The surface this binder covers is made mostly of strands and the loops between them, with aromatic and aliphatic side chains lying among acidic and basic ones. It belongs to a bacterial HTH LytTR-type domain-containing protein. The binder is a helical miniprotein of 91 residues that meets it mainly through helices 2, 4 and 5.

Target sequence: MKVSIRKITDREKEQVIIECVHITPEIEDIKAYASLKGTELSGITLEQLMIRFRLEDVYYFEALDEKVFAYTKEKVCQVKMRLYEVEEFYKAYHFVRCSKSVVLNLMLLDSISPALNGRFFAHMKNGEKVIISRQYAPELKRIVMGGERDEK

Starting binder sequence: MTDEERAREIIRQIEAAIAAGESVDAIFDLFNRLVPVARDKEQLRRAFPRLKQAAENYPDKDGRSLLLHIVIRFFVHQGVAREYMDELESQ

This is the structural model for those sequences.
Amino acid sequence: MKVSIRKITDREKEQVIIECVHITPEIEDIKAYASLKGTELSGITLEQLMIRFRLEDVYYFEALDEKVFAYTKEKVCQVKMRLYEVEEFYKAYHFVRCSKSVVLNLMLLDSISPALNGRFFAHMKNGEKVIISRQYAPELKRIVMGGERDEK
Amino acid sequence: MTDEERAREIIRQIEAAIAAGESVDAIFDLFNRLVPVARDKEQLRRAFPRLKQAAENYPDKDGRSLLLHIVIRFFVHQGVAREYMDELESQ
């Protein structure tokens, strides 16, 4: 795919244009990522405050007690999404399921390290560690190590 | 002030904040401040049961489950309280 960048002066006219003969799954992935850039979410803190935050600032989403919480740099808040919706809608922005209860932001991952019994720790850029369960570790390691799909 | 001394003070602040019923967000922020200085595993091993018990008695019932989860997760991730790892993984 040929890629070019044209610098402009008006930020309100910034855009991504994809010219293609057929809309392939790969083209849909590029479109989805571009559409998610700058996405904002709303959440409710335990103090009942409604706050807005950027998707890109979320380290992970976690399901607990039938609620889903977004963990950002400064706040923990409940979002109205189900965990499977988070996984589905934000996959193009590199949110990946790493356990039954957690979808983590690969864009904010520093490294992974071994843990007990085939598990791993995801070391997040804010210093937090998140468990990657045995079931999800193979795919996550493949993505982090640049997998066959990315080598070419 | 050393990392051990700084960690001791932050751990004391967390315990007090939990007992006072301060918001989960405020307590979460204290844990985030603890991360870069939490280097002494024995210090953390002694702190875990105190903070877990404090979280179990957290005055605000609506936040208690989340706070207890945050406490357990922090110490498991620091290489302490490894017996709770299966619980964290399953939800």
């Amino acid at each position: 795919m040929k890629v070019s960048i044209r610098k402009i002066t008006d930020r309100e006219k910034e855009q991504v244009i994809i010219e293609c003969v057929h809309i392939t799954p790969e083209i849909e992935d590029i479109k989805a990522y571009a559409s998610l850039k700058g996405t904002e979410l709303s959440g409710i803190t335990l103090e009942q405050l409604m706050i807005r935050f950027r998707l890109e600032d979320v380290y992970y989403f976690e399901a607990l007690d039938e609620k889903v919480f977004a963990y950002t740099k400064e706040k923990v808040c409940q979002v109205k999404m189900r965990l499977y919706e988070v996984e589905e809608f934000y996959k193009a922005y590199h949110f990946v399921r790493c356990s039954k209860s957690v979808v983590l932001n690969l864009m904010l991952l520093d490294s992974i390290s071994p843990a007990l019994n085939g598990r791993f720790f995801a070391h997040m850029k804010n210093g937090e560690k998140v468990i990657i369960s045995r079931q999800y570790a193979p795919e996550l390691k493949r993505i982090v190590m640049g997998g066959e799909r990315d080598e070419k | 002030m050393t990392d051990e001394e700084r960690a001791r003070e932050i751990i004391r602040q967390i315990e007090a904040a939990i007992a006072a019923g301060e918001s989960v967000d405020a307590i979460f922020d204290l844990f985030n401040r603890l991360v870069p200085v939490a280097r002494d595993k024995e210090q953390l091993r002694r702190a875990f049961p105190r903070l877990k018990q404090a979280a179990e008695n957290y005055p605000d019932k609506d936040g208690r489950s989340l706070l207890l989860h945050i406490v357990i997760r922090f110490f498991v991730h620091q290489g302490v309280a490894r017996e709770y790892m299966d619980e964290l993984e399953s939800q």

Every structure and every effect on binding described here comes from computation rather than experiment. Each variant is made from the running best and compared with it, and the starting design holds that place at the outset.

Q: The binder's Arg73, on helix 4, packs against and hydrogen bonds to target Tyr60 and Tyr71, and forms salt bridges with Glu62 and Glu128. What does R73N do?

A: Computed binding goes down, and the variant cannot be placed reliably on the target. Asparagine is neutral and much shorter, so it probably cannot replace arginine's reach toward the two glutamates.

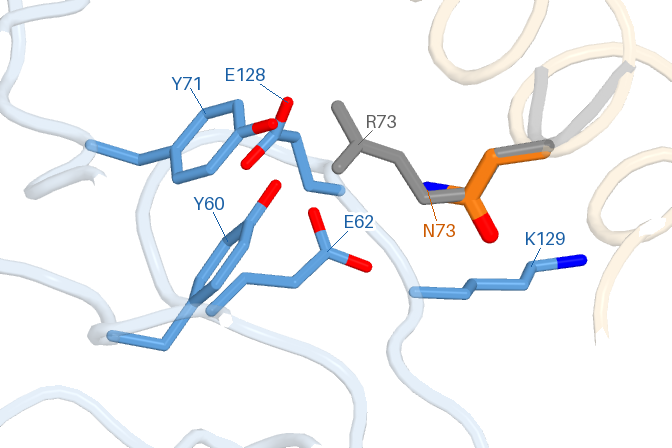
R73N laid onto the earlier pose, with the old side chain gray, the new one orange, and target Tyr60, Glu62, Tyr71, Glu128 and Lys129 blue. Each close-up shows one of several predicted models, with close polar atoms joined by dashes; the text goes by what most predictions agree on, which may be fewer bonds.

Q: What if R73L puts a hydrophobic side chain among those same target tyrosines and glutamates?

A: This is a predicted loss, again with an uncertain binding mode. Leucine could in principle lie against aromatic rings, but it offers neither the charge nor the hydrogen bonds that this site appears to favor.

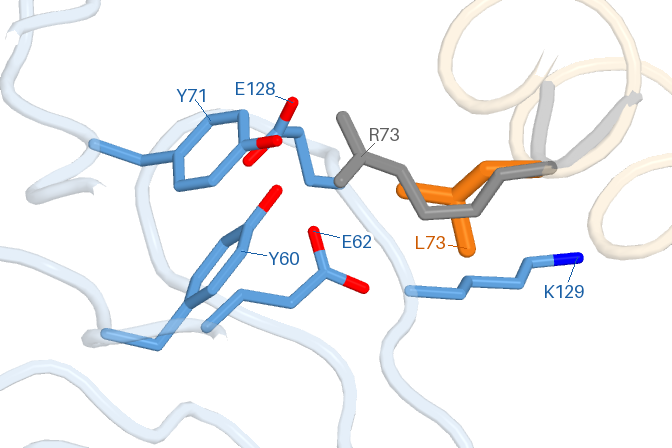
R73L laid onto the earlier pose, among target Tyr60, Glu62, Tyr71 and Glu128.

Q: Nearby on helix 4, binder Ile70 only grazes target Tyr71. How does I70V fare?

A: The mutation is predicted to be damaging, and no dependable model of the complex emerges. So light a contact does not explain the result, though the missing methyl group might matter to the binder's own packing.

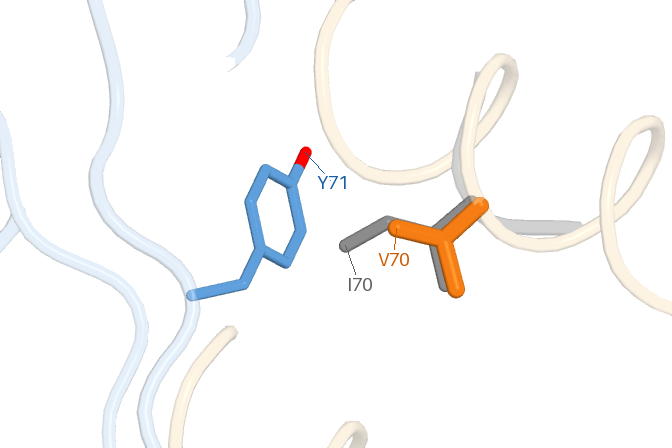
I70V laid onto the earlier pose, beside target Tyr71.

Q: Asp29, on binder helix 2, has no lasting contact with the target. What follows from D29R?

A: Computed binding goes up, and this variant becomes the running best. Arg29 rests against target Glu74, while binder Ser23 loses its contacts with target Glu47. A long, positive side chain plausibly suits an acidic neighbor better than aspartate does, although no salt bridge appears.

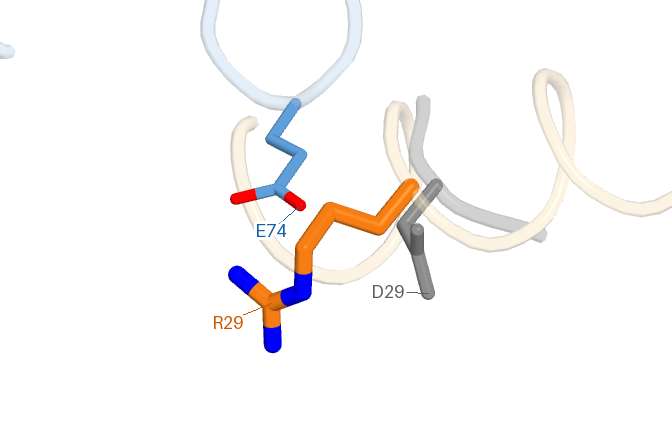
D29R shown with target Glu74.

Q: The binder's last residue, Gln91, lies against target Ser101. Does Q91M make a difference?

A: Computed binding stays about level, so the mutation is not kept. Met91 lies against target Leu64 instead, and binder Arg29 comes near the like charge of target Lys75. The chain end may simply be trading one modest contact for another.

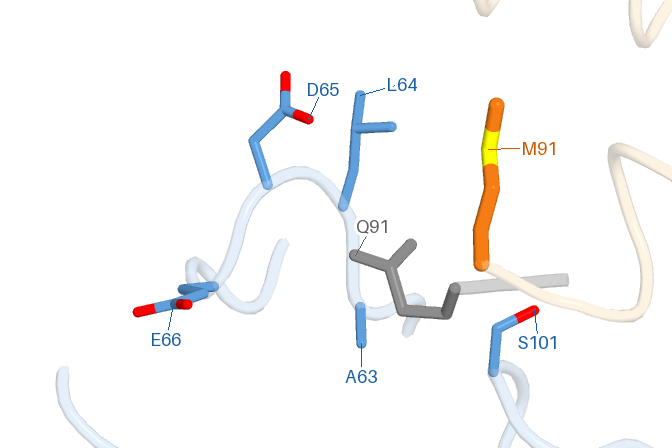
Q91M shown with target Ala63, Leu64, Asp65, Glu66 and Ser101.

Q: Binder Asn32, on helix 2, hydrogen bonds to the backbone of target Lys73. What happens with N32D, which keeps the shape and adds a charge?

A: The result is a predicted loss. The hydrogen bond disappears, Asp32 sits close to target Glu128, and binder His77 loses its packing against target Val130 and Ile131. Removing a hydrogen bond donor while bringing two acids together is the likely cause.

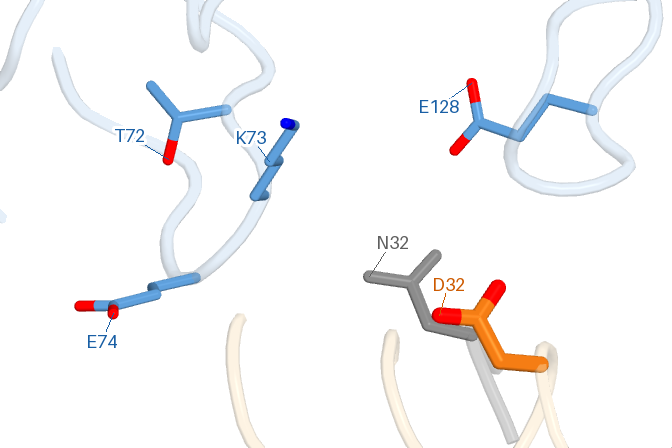
N32D shown with target Thr72, Lys73, Glu74 and Glu128.

Q: In the running best, binder Arg73 touches target Tyr60 and Tyr71, hydrogen bonds to Tyr60 and pairs with Glu62. What is the effect of R73Q?

A: Computed binding falls steeply, and the binder finds no convincing position. Glutamine is polar and fairly long, but like asparagine and leucine it lacks arginine's full reach and positive charge, which suggests that those features matter here.

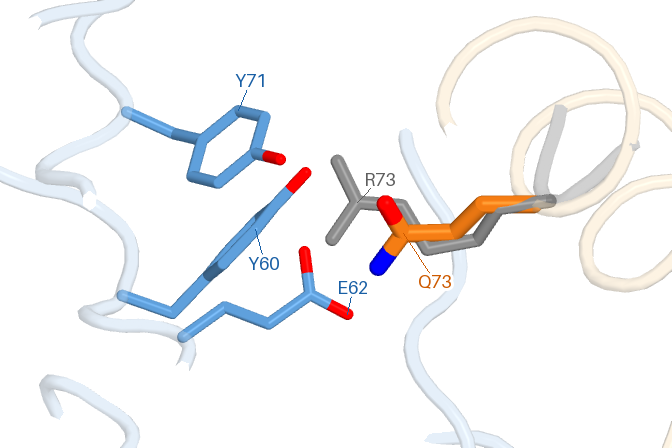
R73Q laid onto the earlier pose, among target Tyr60, Glu62 and Tyr71.

Q: His77, on binder helix 4, hydrogen bonds to the backbone of target Lys129 and packs along Lys129, Val130 and Ile131. Where does H77E lead?

A: It is predicted to be advantageous and joins the running best. Glu77 lies against target Glu128 and Lys129, without the backbone hydrogen bond. The lysine's positive charge may help, but Glu128 brings a like charge close, so the contacts do not readily explain the gain.

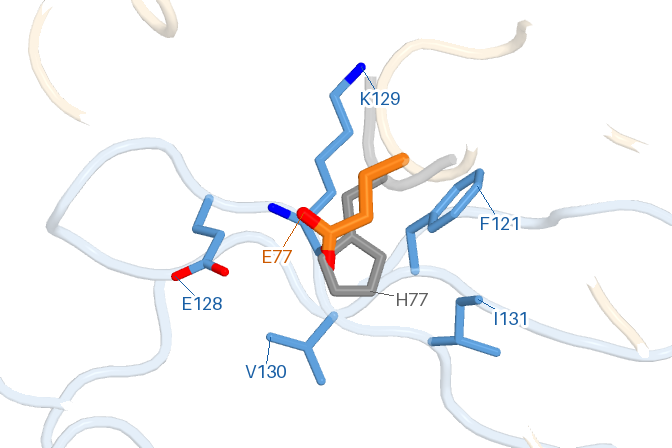
H77E shown with target Phe121 and the stretch from Glu128 to Ile131.

Q: Binder Asp25, on helix 2, packs against target Lys75 and forms a salt bridge with it, hydrogen bonds to the backbone of Val76, and sits near Glu47. How does D25N compare?

A: It brings a large predicted gain and is carried forward. Asn25 keeps the packing and the backbone hydrogen bond, while both the salt bridge and the like-charge pairing vanish. Relief from repulsion by target Glu47 probably outweighs the lost attraction. Binder Arg29 also gives up a hydrogen bond to the backbone of target Glu74.

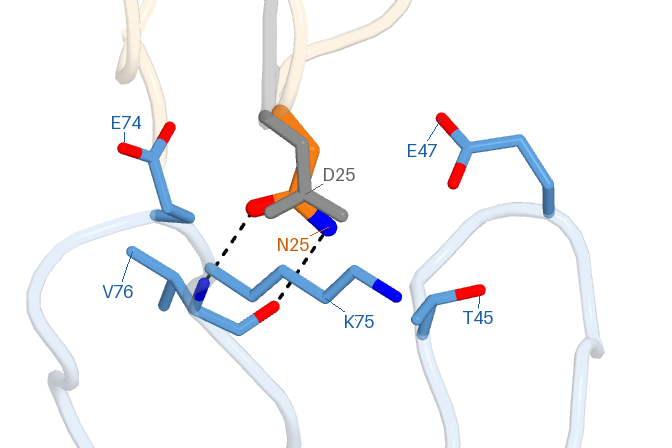
D25N shown with target Glu47, Glu74, Lys75 and Val76.

Q: Arg82, on binder helix 5, leans on target Leu116. What comes of reversing its charge with R82D?

A: The mutation is predicted to be tolerated, and the running best stands. Asp82 still touches Leu116, so this contact seems to depend little on charge or length.

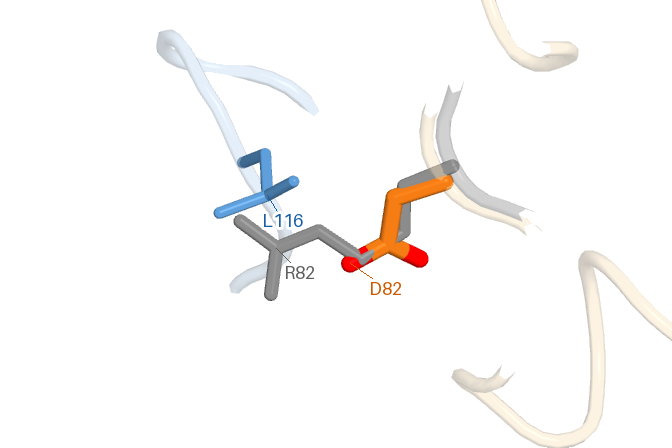
R82D shown with target Leu116.

Q: One turn along, binder Met85 rests against target Arg119. What does the shorter, branched side chain of M85V do?

A: Computed binding is essentially unchanged, and methionine stays. Val85 touches target Ile131 as well as Arg119. Either nonpolar side chain appears adequate, and an added contact need not mean a predicted gain.

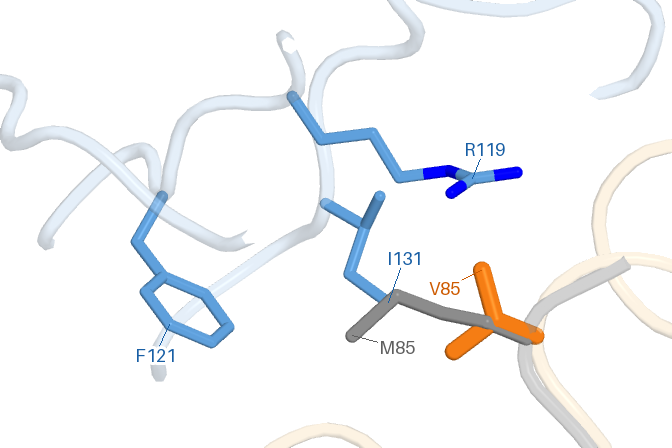
M85V shown with target Arg119, Phe121 and Ile131.

Q: Binder Asn25 lies against target Lys75 and hydrogen bonds to the backbone of Val76. What if N25Y places an aromatic ring there?

A: A large predicted loss follows, with no trustworthy arrangement of the two proteins. Tyrosine is probably too bulky to reproduce the close backbone contact made by asparagine or aspartate.

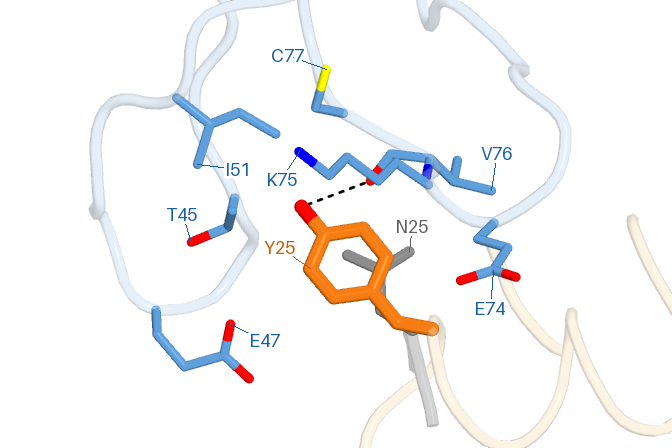
N25Y shown with target residues including Glu47, Glu74, Lys75 and Val76.

Q: Binder Val35, on helix 2, touches target Gly127, and binder Gly63, in a loop, just brushes target Leu46. How do V35R and G63N fare together?

A: Computed binding rises, and both mutations enter the running best. Arg35 packs against target Gly127 and Glu128 and forms a salt bridge with the latter, while Asn63 hydrogen bonds to the backbone of Leu46. Elsewhere, binder Arg29 regains its bond to the target Glu74 backbone, and binder Met85 and Leu88 settle against target Ile131. Either new polar contact could help, but neither mutation is tested alone.

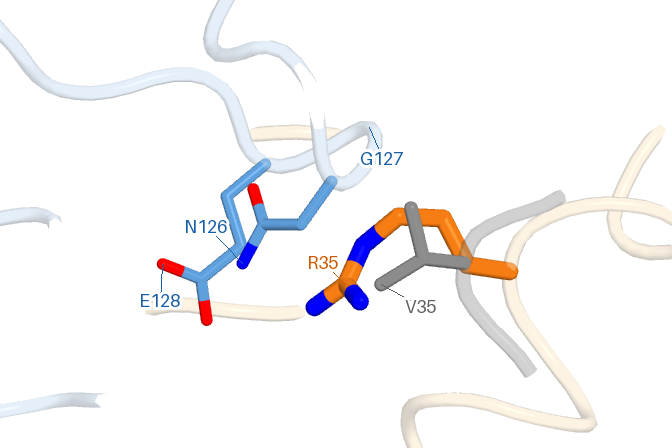
V35R shown with target Asn126, Gly127 and Glu128.

Q: Leu66, on binder helix 4, sits against target Leu46, Leu64 and Phe69. What is the outcome of L66E?

A: It is predicted to be severely damaging, and the binder's placement becomes uncertain. These neighbors form a hydrophobic patch, where a carboxylate would presumably shed its water with no positive partner to compensate.

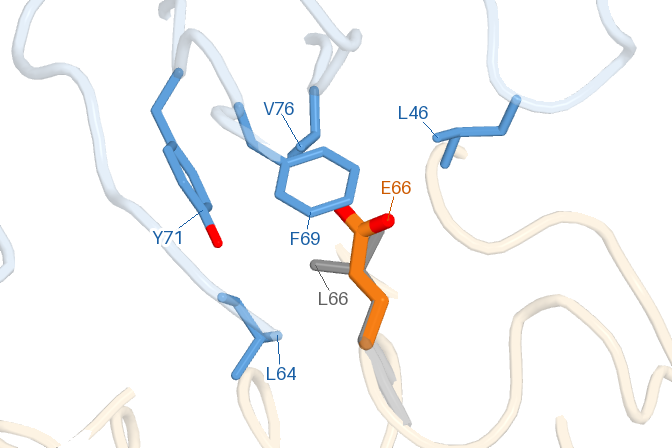
L66E laid onto the earlier pose, among target Leu46, Leu64, Phe69, Tyr71 and Val76.

Q: Ile14 belongs to binder helix 1 and makes no consistent target contact. What does I14L change?

A: Computed binding holds steady, so isoleucine is retained. Leu14 also stays clear of the target, although binder Arg73 picks up a hydrogen bond to target Tyr60. A similar hydrophobic residue away from the interface probably disturbs little.

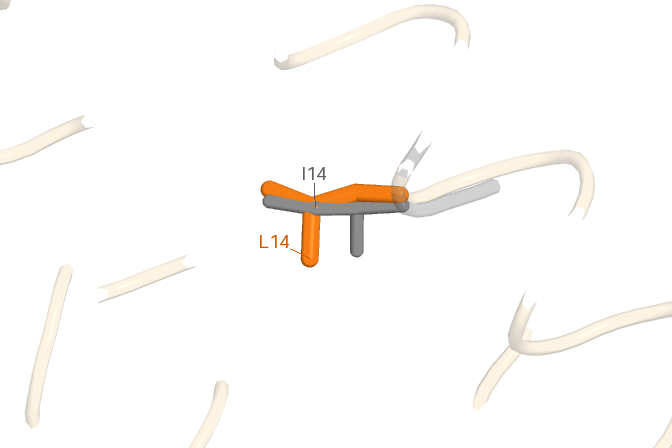
I14L, with no target residue near enough to draw.

Q: Binder Arg82 still leans on target Leu116. How does R82E turn out?

A: There is no clear predicted gain or loss, and the mutation is set aside. Glu82 touches Leu116 just as arginine and aspartate do, supporting the idea that this position is indifferent to the sign of its charge.

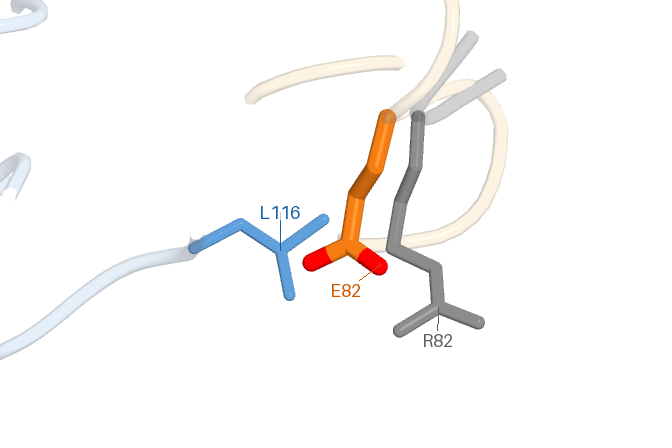
R82E shown with target Leu116.

Q: Consider again binder Asn25, which contacts target Lys75 and the backbone of Val76. What results from N25W?

A: Computed binding drops sharply. Trp25 spreads over target Glu74, Lys75 and Val76, and hydrogen bonds to the backbone of Glu74 instead of Val76. Binder Arg29 loses its own bond to that Glu74 backbone, and binder Phe28 shifts from target Glu74 and Lys75 to Glu128. Binder Arg73 gains links to target Tyr60 and Glu128, but these do not make up the difference. The big ring seems to upset the fit of helix 2.

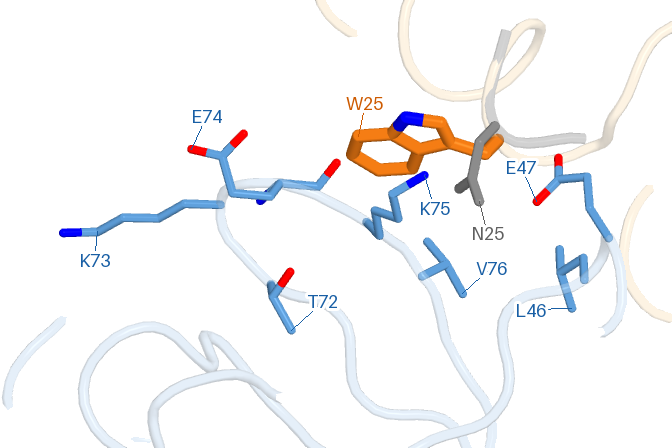
N25W shown with target Leu46, Glu47 and the stretch from Thr72 to Val76.

Q: Binder Arg29 touches target Glu74 and hydrogen bonds to its backbone. On helix 5, binder Glu89 packs against target Arg119 and Ser133, with a salt bridge to the first and a hydrogen bond to the second. What do R29K and E89N do together?

A: The pair gives a predicted loss and is not kept. Lys29 still touches Glu74 but lacks the hydrogen bond, and Asn89 only skims the target around Arg119 and Ser133. Binder Arg73 gains a hydrogen bond to target Tyr60. The missing polar contacts are a plausible cause, though the blame cannot be divided between the mutations.

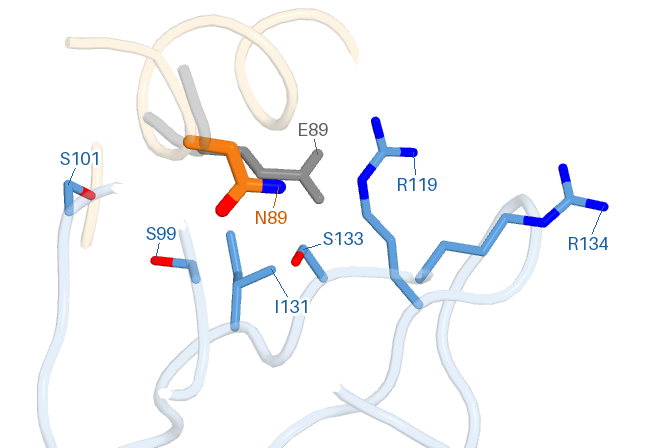
E89N shown with target Ser99, Ser101, Arg119, Ile131, Ser133 and Arg134.

The best design overall carries D25N, D29R, V35R, G63N and H77E. It shows a large predicted gain over the start, and its interface is modelled with confidence.

Final binder sequence: MTDEERAREIIRQIEAAIAAGESVNAIFRLFNRLRPVARDKEQLRRAFPRLKQAAENYPDKDNRSLLLHIVIRFFVEQGVAREYMDELESQ

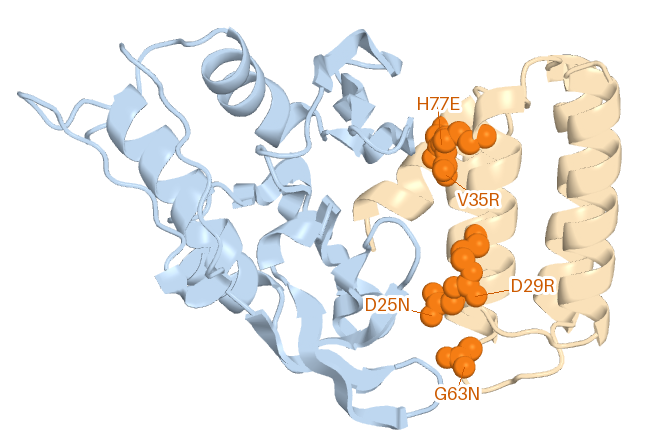
The whole final complex, with the target pale blue, the binder pale orange and the side chains that differ from the start as orange spheres.

The predictions favor a binder anchored through helix 4, with hydrophobic Leu66 on the target's Leu46, Leu64 and Phe69, and long, positive Arg73 reaching target Tyr60 and Glu62. On the same helix they prefer isoleucine to valine at 70 and glutamate to histidine at 77, for less evident reasons.

Along helix 2, they favor side chains that hydrogen bond to the target backbone between Lys73 and Val76: small, neutral asparagines at 25 and 32, and arginine at 29, with binder Phe28 packed alongside. Binder Arg35, facing target Glu128, and Asn63, facing the target Leu46 backbone, are favored as a pair. On helix 5, Glu89 opposite target Arg119 and Ser133 looks worth keeping, although it is never changed alone, while position 82 accepts either charge and 85 accepts methionine or valine.

The predictions disfavor an acid on the hydrophobic patch at binder position 66, acids at 25 or 32 near the target's glutamates, bulky aromatic rings at 25, and shorter, neutral replacements for Arg73.